# An antibody against an acidic face of a MafI family immunity protein

A phenylalanine sits among aspartates and glutamates on a largely helical face of the target, a MafI family immunity protein from Thermomonosporaceae. The binder is an antibody Fv.

Target sequence: MNLFRTHEDYIELRRWESRLAALLESLADRLDIAEREDAAEYLAHGESGLLIEFVADWIGEDERPITDEERAVLLALAGELDEQVRDRVARSLSPPGGAGGL

Starting binder: VH: QVQLQQSGPRLVRPSQTLSLTCAISGDSVSEYFVSWSWIRQSPSRGLEWLGRTSYYSRWYDDYAVSVKSRITVNPDTSRNQFTLQLNSVTPEDTALYYCARQGFRRKEGRRAFDYWGQGTLVTVSS VL: QSALTQPASVSGSPGQSITISCTGTSSVNIEVRGVSWYQQHPDKAPKVLLYEGGSRASGVSSRFSGSKSGNTASLTISGLQAEDQADYHCSSYPSPRSQVFGGGTKLTVL

Predicted complex (target, then binder):
Amino acid sequence: MNLFRTHEDYIELRRWESRLAALLESLADRLDIAEREDAAEYLAHGESGLLIEFVADWIGEDERPITDEERAVLLALAGELDEQVRDRVARSLSPPGGAGGL
Amino acid sequence: QVQLQQSGPRLVRPSQTLSLTCAISGDSVSEYFVSWSWIRQSPSRGLEWLGRTSYYSRWYDDYAVSVKSRITVNPDTSRNQFTLQLNSVTPEDTALYYCARQGFRRKEGRRAFDYWGQGTLVTVSS
Amino acid sequence: QSALTQPASVSGSPGQSITISCTGTSSVNIEVRGVSWYQQHPDKAPKVLLYEGGSRASGVSSRFSGSKSGNTASLTISGLQAEDQADYHCSSYPSPRSQVFGGGTKLTVL
């Protein structure tokens, strides 16, 4: 394995995690204290991919307010992990109910 | 209605592997935002959470520190079940073993164990 | 040495109110995370009573309620009845990838 490629992967992961941490700061007033503590633990232990899906579910289940910018960042972070993760996050953030007619 | 049905041997010899199966109906072992746990109970230690498996785009496993070196919890999507393997058992592993579903959504009590198997008393003895 | 401490036993007479405590050790922050509560009759699996937020599970009598103050959660059973005689367990977590139970409390209805 190329050391340059491994070094680059580490930098990309750190940058990705910094973007997630910034998003969580933006969402902080939409998360309860337990959710915020759990999020901090997931970040600290390198489970950031799992955290993305939990954040989407926490926001989506209660239809909590989320700005277009926050939504776009969450979807982008998810898509950089895996397209299936992005798809599930998108579904979690979608309002329940009818096909596009309402 | 979710139902959990346990099976497996009730007598295991010291140093062998304890293996139990929990079959799921009314839900999927790969259902999002739930986990599938093993919990045991003995008169001296009460309820003791052992570990779980969860699916969030990939499989995650979490194990109690007390058994982490000996435990494996495996999902089986084709049979819609999950198993417990506990290696190198001693008489101290004698207990009533339960499988349980743990909901992670807010509507499911966020980490509450809402469905339990019937229990399997496992004796570790020569 | 459970991470959650419960009294080993409590007792009460029919019609009385009783309280069962669950106190976190230094590793479990009950004030933030709360506890879930379970009832277990002899030879039966546990059944969830209260969720971490204090809401009752489906089909659970309003005689069961939960509260917390500092790092202690409390289960209160009002109007005590003979069928309330059971073991009661609390559960919480020291981290998101872990779970623990209290030692359990045997409730005797006299």

All structures and binding outcomes here are computed, and none has been checked by experiment. Binder residues carry H: or L: for the heavy or light chain, numbered sequentially along each, while target residues have no prefix. Each variant is made from the parent, the best design so far, and its swaps carry forward only if it improves on that parent.

## CDR-L3 and CDR-H3 along the acidic helices

Is H:S30->T/L:S55->T/L:R97->F likely to make the binder stickier?

Result: Yes, it is predicted to be stickier, and it becomes the parent. L:R97 forms a salt bridge with E47, whereas L:F97 lies against E41, Y42, H45 and E47. H:R58 takes over the bridge, H:Y60 reaches E47, and H:R111 hydrogen-bonds to Y42. Neither threonine holds a contact, so the ring is the likeliest cause, though it is not tested alone.

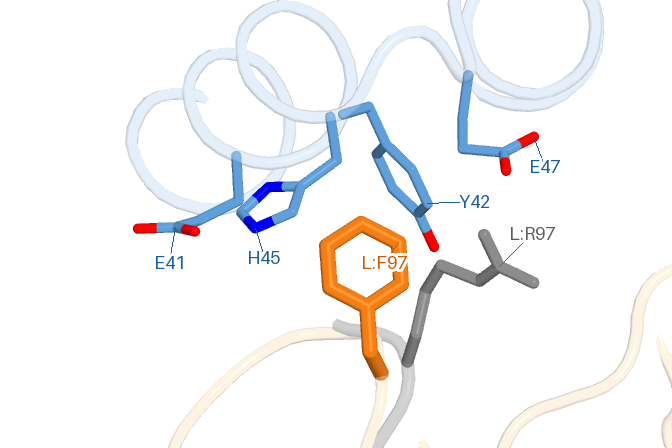
L:R97->F beside E41, Y42, H45 and E47, with the old side chain gray, the new one orange and target residues blue. Here and below, any dashes link polar atoms that lie close in one sampled model; a bond that most other predictions lack is treated as absent in the text.

If you try H:R110->Y/L:P96->F, what outcome do you anticipate?

Result: A predicted decline. H:R110 trades salt bridges with D32 and E35 for a tyrosine hydrogen bond to D38, and H:R106 loses its bridge to D62. L:F96 keeps the proline's contacts with D38, E41 and Y42 and adds F54, apparently too little compensation.

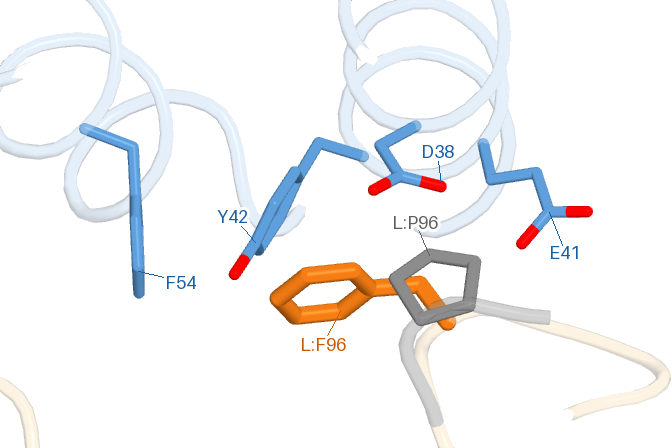
L:P96->F with D38, E41, Y42 and F54.

Would H:R105->G/H:K107->T/L:P96->Y lose grip on the target?

Result: Yes, its modelled grip loosens sharply. The variant cannot be placed reliably, so its contacts are unknown. In the parent, H:R105 pairs with D57 and both basic residues touch E61. Lost charge or crowding at L:96 could be responsible.

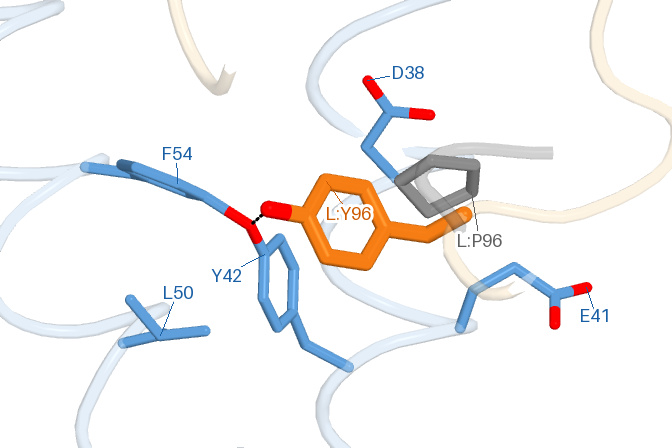
L:P96->Y among D38, E41, Y42, L50 and F54.

## Around E47, F54 and the neighboring carboxylates

Is H:Y60->R/L:F97->N likely to make a stickier binder?

Result: No, it is predicted to be less sticky. H:R60 still touches L50 and turns the tyrosine's contact with E47 into a salt bridge, but L:N97 lets go of the patch around Y42 and H45. An added charge pair seems not to replace aromatic packing.

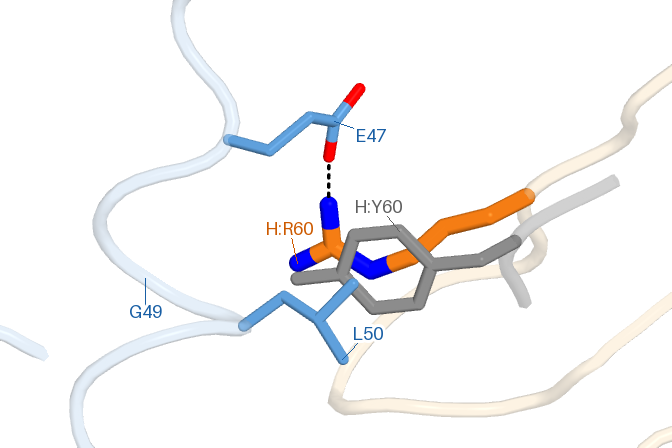
H:Y60->R near E47, G49 and L50.

What do you anticipate from H:R58->D/H:F104->V/H:R105->Q?

Result: A decline in computed binding. The bridges from H:R58 to E47 and H:R105 to D57 disappear, and the glutamine only grazes D57 and E61. H:V104 still meets F54. Making the binder less positive plausibly hurts against this acidic surface.

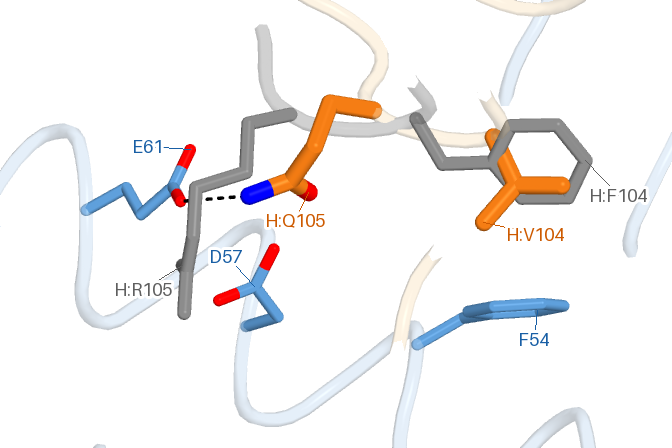
H:R105->Q and H:F104->V with F54, D57 and E61.

Would H:R106->N/L:R33->H/L:P96->Y loosen the binder's grip?

Result: Yes, the predicted loss is large, and no dependable bound structure emerges. The parent's H:R106 bridges D32, E35 and D62, while L:R33 bridges D38. Neither asparagine nor a mostly neutral histidine offers that charge, and the bulky tyrosine may add to the damage.

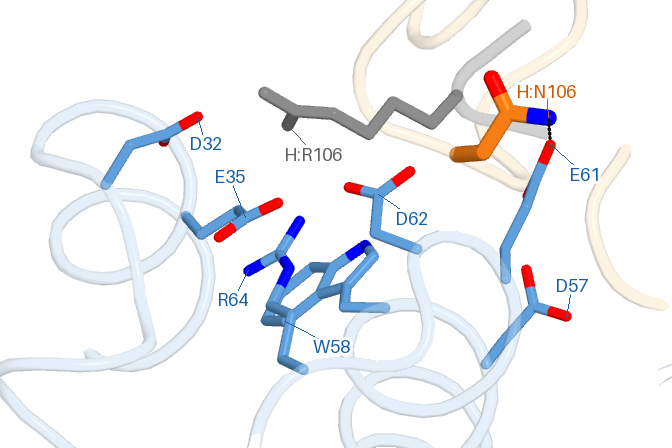
H:R106->N with D32, E35, E61, D62 and R64.

Is H:Y56->T/H:R105->N/L:R33->K likely to add stickiness?

Result: No, predicted binding is about unchanged, so the parent stays. H:T56 replaces ring packing on L50, E53 and F54 with a hydrogen bond to E53. H:N105 gives up D57 but settles against F54 and W58, and L:K33 preserves the D38 bridge. These new contacts may offset the losses, which include hydrogen bonds to R88.

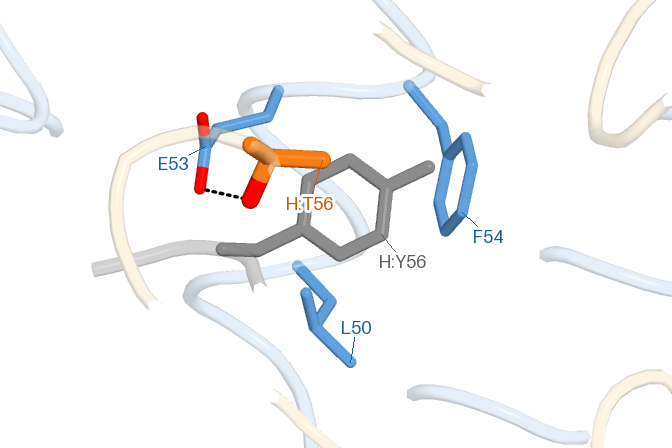
H:Y56->T beside L50, E53 and F54.

If you try H:Y60->F/L:F97->M, what happens to binding?

Result: It is expected to decline. Both replacements touch the same residues as before, but H:R58 loses its bridge to E47, and H:D62 now lies close to that like-charged glutamate. The tyrosine hydroxyl or the ring at L:97 may help organize this corner.

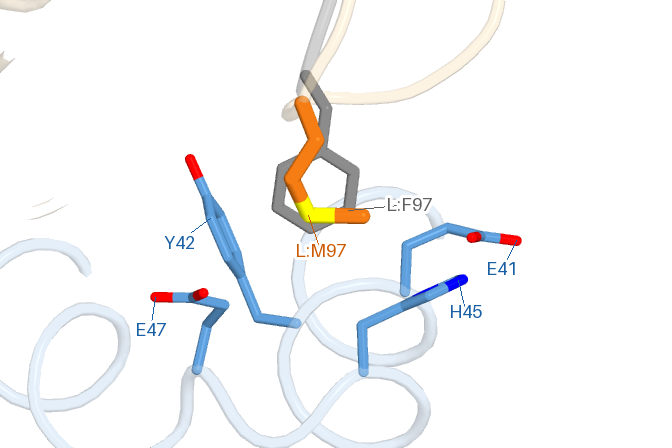
L:F97->M against E41, Y42, H45 and E47.

## CDR-H3 and the flanking loops

Would H:R106->D/H:R110->W lose grip?

Result: Yes, its computed grip is far looser, with no trustworthy placement on the target. Both of the parent's arginines pair with D32 and E35. Removing them and putting an aspartate by that cluster probably turns attraction into repulsion.

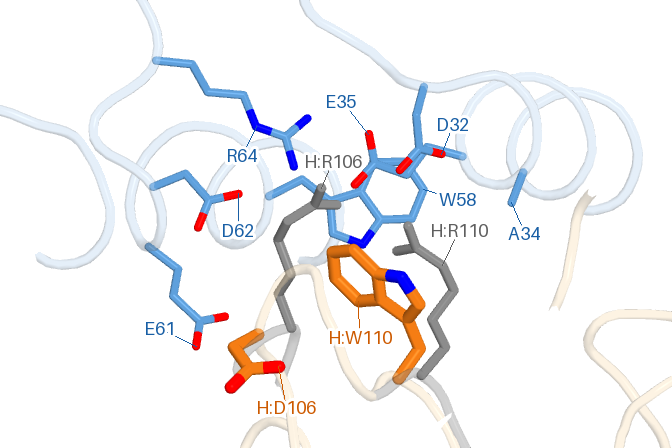
H:R106->D and H:R110->W laid onto the parent's pose, near D32, E35, E61 and D62.

Is H:F104->Y/H:R106->F likely to be stickier?

Result: No, it is predicted to be far less sticky. H:Y104 retains the contact with F54. H:F106 rests against W58 and D62, without the arginine's salt bridges or backbone hydrogen bond to E61. That loss is the likelier cause, since a ring cannot balance clustered negative charges.

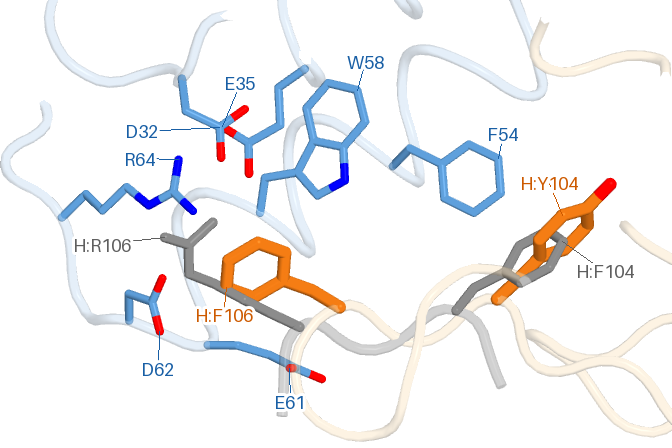
H:R106->F and H:F104->Y with D32, E35, F54, W58 and D62.

What outcome do you anticipate for H:R105->D/L:P96->F?

Result: A steep predicted decline, leaving the bound arrangement uncertain. Aspartate at H:105 would face D57 and E61, so repulsion is plausible where a variant with neutral asparagine holds level. The ring at L:96 may also contribute.

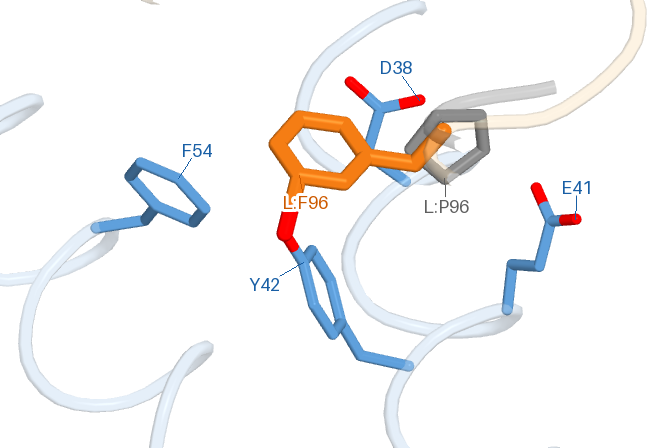
L:P96->F near D38, E41, Y42 and F54.

Would H:Y32->L/H:Y60->W/L:R33->Q weaken the grip?

Result: Yes, the modelled grip weakens greatly, and the new contacts cannot be read with confidence. Leucine lacks the hydroxyl of H:Y32, a hydrogen-bond partner of R88, and glutamine cannot form the salt bridge to D38. Tryptophan may also crowd E47 and L50.

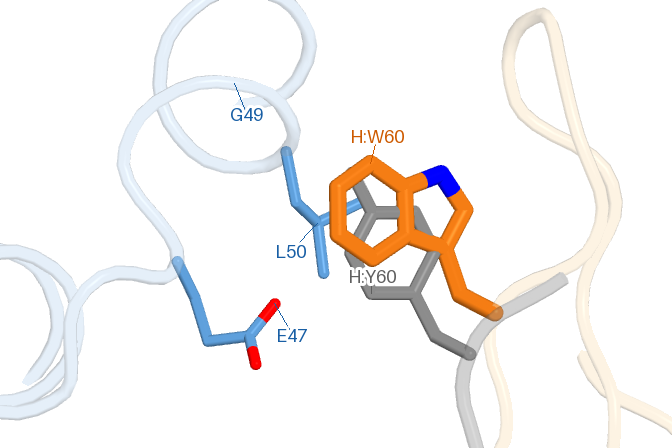
H:Y60->W beside E47, G49 and L50.

Is H:F104->R/L:P96->F likely to increase stickiness?

Result: No, predicted binding is far weaker, and the variant finds no convincing fit. H:F104 lies against F54 in the parent, so arginine may bring charge to a spot that prefers a nonpolar partner. Its effect cannot be separated from that of replacing the proline.

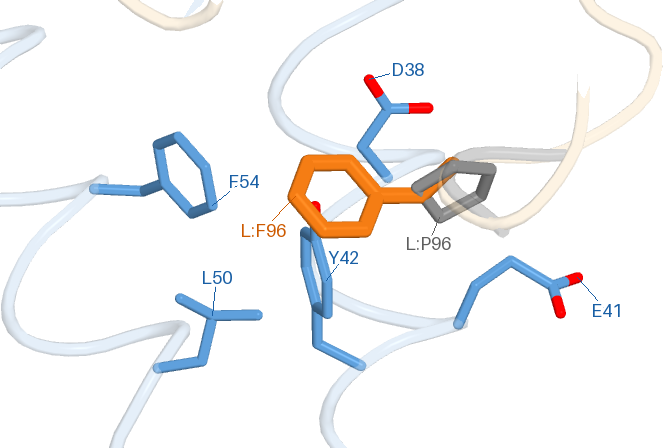
L:P96->F laid onto the parent's pose, with D38, E41, Y42, L50 and F54.

## CDR-H1 and the rim

If you try H:F33->N/H:S35->A/L:G54->S, what do you anticipate?

Result: A predicted improvement, making this variant the parent. H:F33 leans on F54 and D57, whereas H:N33 only brushes D57 and R88. The other swapped positions make no lasting contact. Hydrogen bonds to R88 and the H:R58 bridge to E47 are lost, so the contacts do not explain the gain.

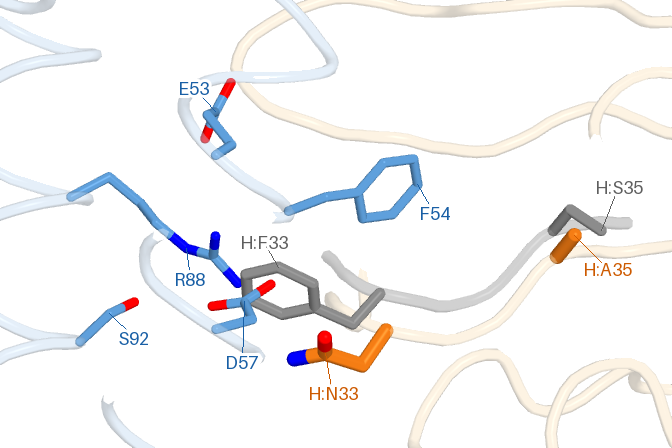
H:F33->N and H:S35->A with E53, F54, D57 and R88.

Would H:E31->K/H:D114->A lose grip on the target?

Result: No, its grip is predicted to tighten, and it becomes the parent. Neither position steadily touches the target before or after. Among shifts elsewhere, H:R58 regains its bridge to E47 and H:K107 loses one to D62. Both swaps make the binder more positive, which may attract the acidic target from a distance.

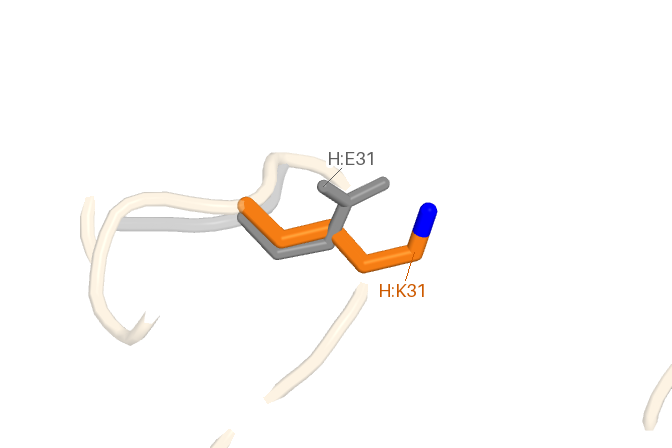
H:E31->K, with no target residue close enough to draw.

## CDR-H2 near E53 and R88

Is H:S57->R/H:R106->L/L:F97->R likely to make the binder stickier?

Result: No, it is expected to be much less sticky. H:R57 turns a hydrogen bond to E53 into a salt bridge but approaches the positive R88. H:L106 abandons the acidic cluster and only skims E61, while L:R97 exchanges broad packing for an E47 bridge. Those losses probably outweigh the new pairs.

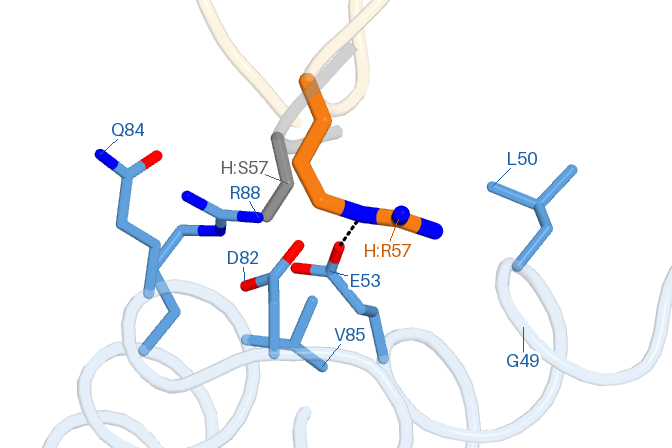
H:S57->R near E53, V85 and R88.

What do you anticipate from H:Y56->E/H:R110->H?

Result: A decline in modelled binding. H:E56 keeps L50 and bridges to R88, but leaves F54 and sits near the like-charged E53. H:H110 holds neither D32 nor E35. Repulsion and lost salt bridges may both matter.

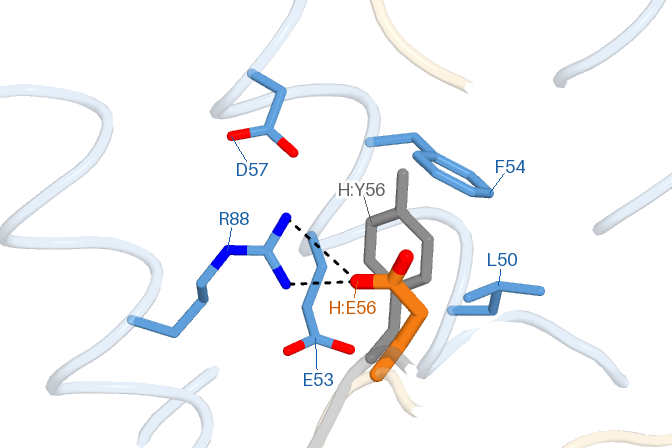
H:Y56->E with L50, E53, F54 and R88.

## The whole interface

The best design combines H:S30->T/L:S55->T/L:R97->F, H:F33->N/H:S35->A/L:G54->S and H:E31->K/H:D114->A. It is predicted to bind far better than the start, with a confidently modelled interface.

Final binder: VH: QVQLQQSGPRLVRPSQTLSLTCAISGDSVTKYNVAWSWIRQSPSRGLEWLGRTSYYSRWYDDYAVSVKSRITVNPDTSRNQFTLQLNSVTPEDTALYYCARQGFRRKEGRRAFAYWGQGTLVTVSS VL: QSALTQPASVSGSPGQSITISCTGTSSVNIEVRGVSWYQQHPDKAPKVLLYEGSTRASGVSSRFSGSKSGNTASLTISGLQAEDQADYHCSSYPSPFSQVFGGGTKLTVL

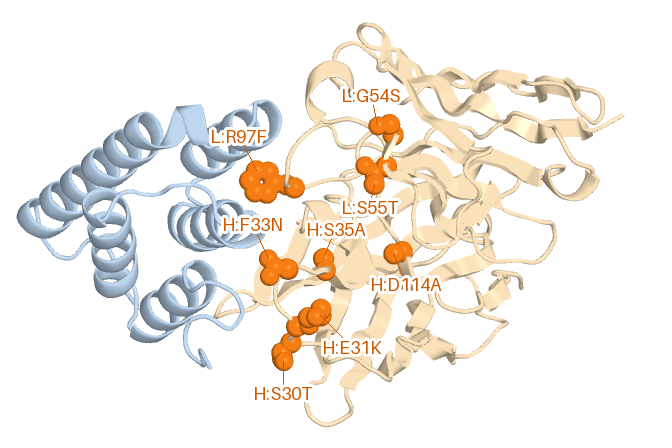
The final complex, with the target pale blue, the binder pale orange and side chains that differ from the start as orange spheres.

The predictions favor positive side chains facing the target's carboxylates. H:R106 and H:R110 engage D32 and E35, with H:R106 also reaching D62, and every variant replacing either fares worse, though always alongside other swaps. At L:33, arginine or lysine keeps the bridge to D38. Removing acidic residues outside the direct interface also appears helpful.

Between the charges, the predictions favor aromatic packing: L:F97 against Y42 and H45, H:Y60 against E47 and L50, and H:F104 against F54. H:56 and H:105 seem more adaptable, accepting threonine and asparagine in a variant where they find new contacts, and the ring at H:33 is dispensable.

The predictions argue against bulky rings in place of L:P96, acidic side chains facing E53, D57 or the cluster around D32 and E35, and trading the rings at H:60, H:104 or L:97 for arginine. Even on this acidic target, added positive charge appears to pay only when that packing survives.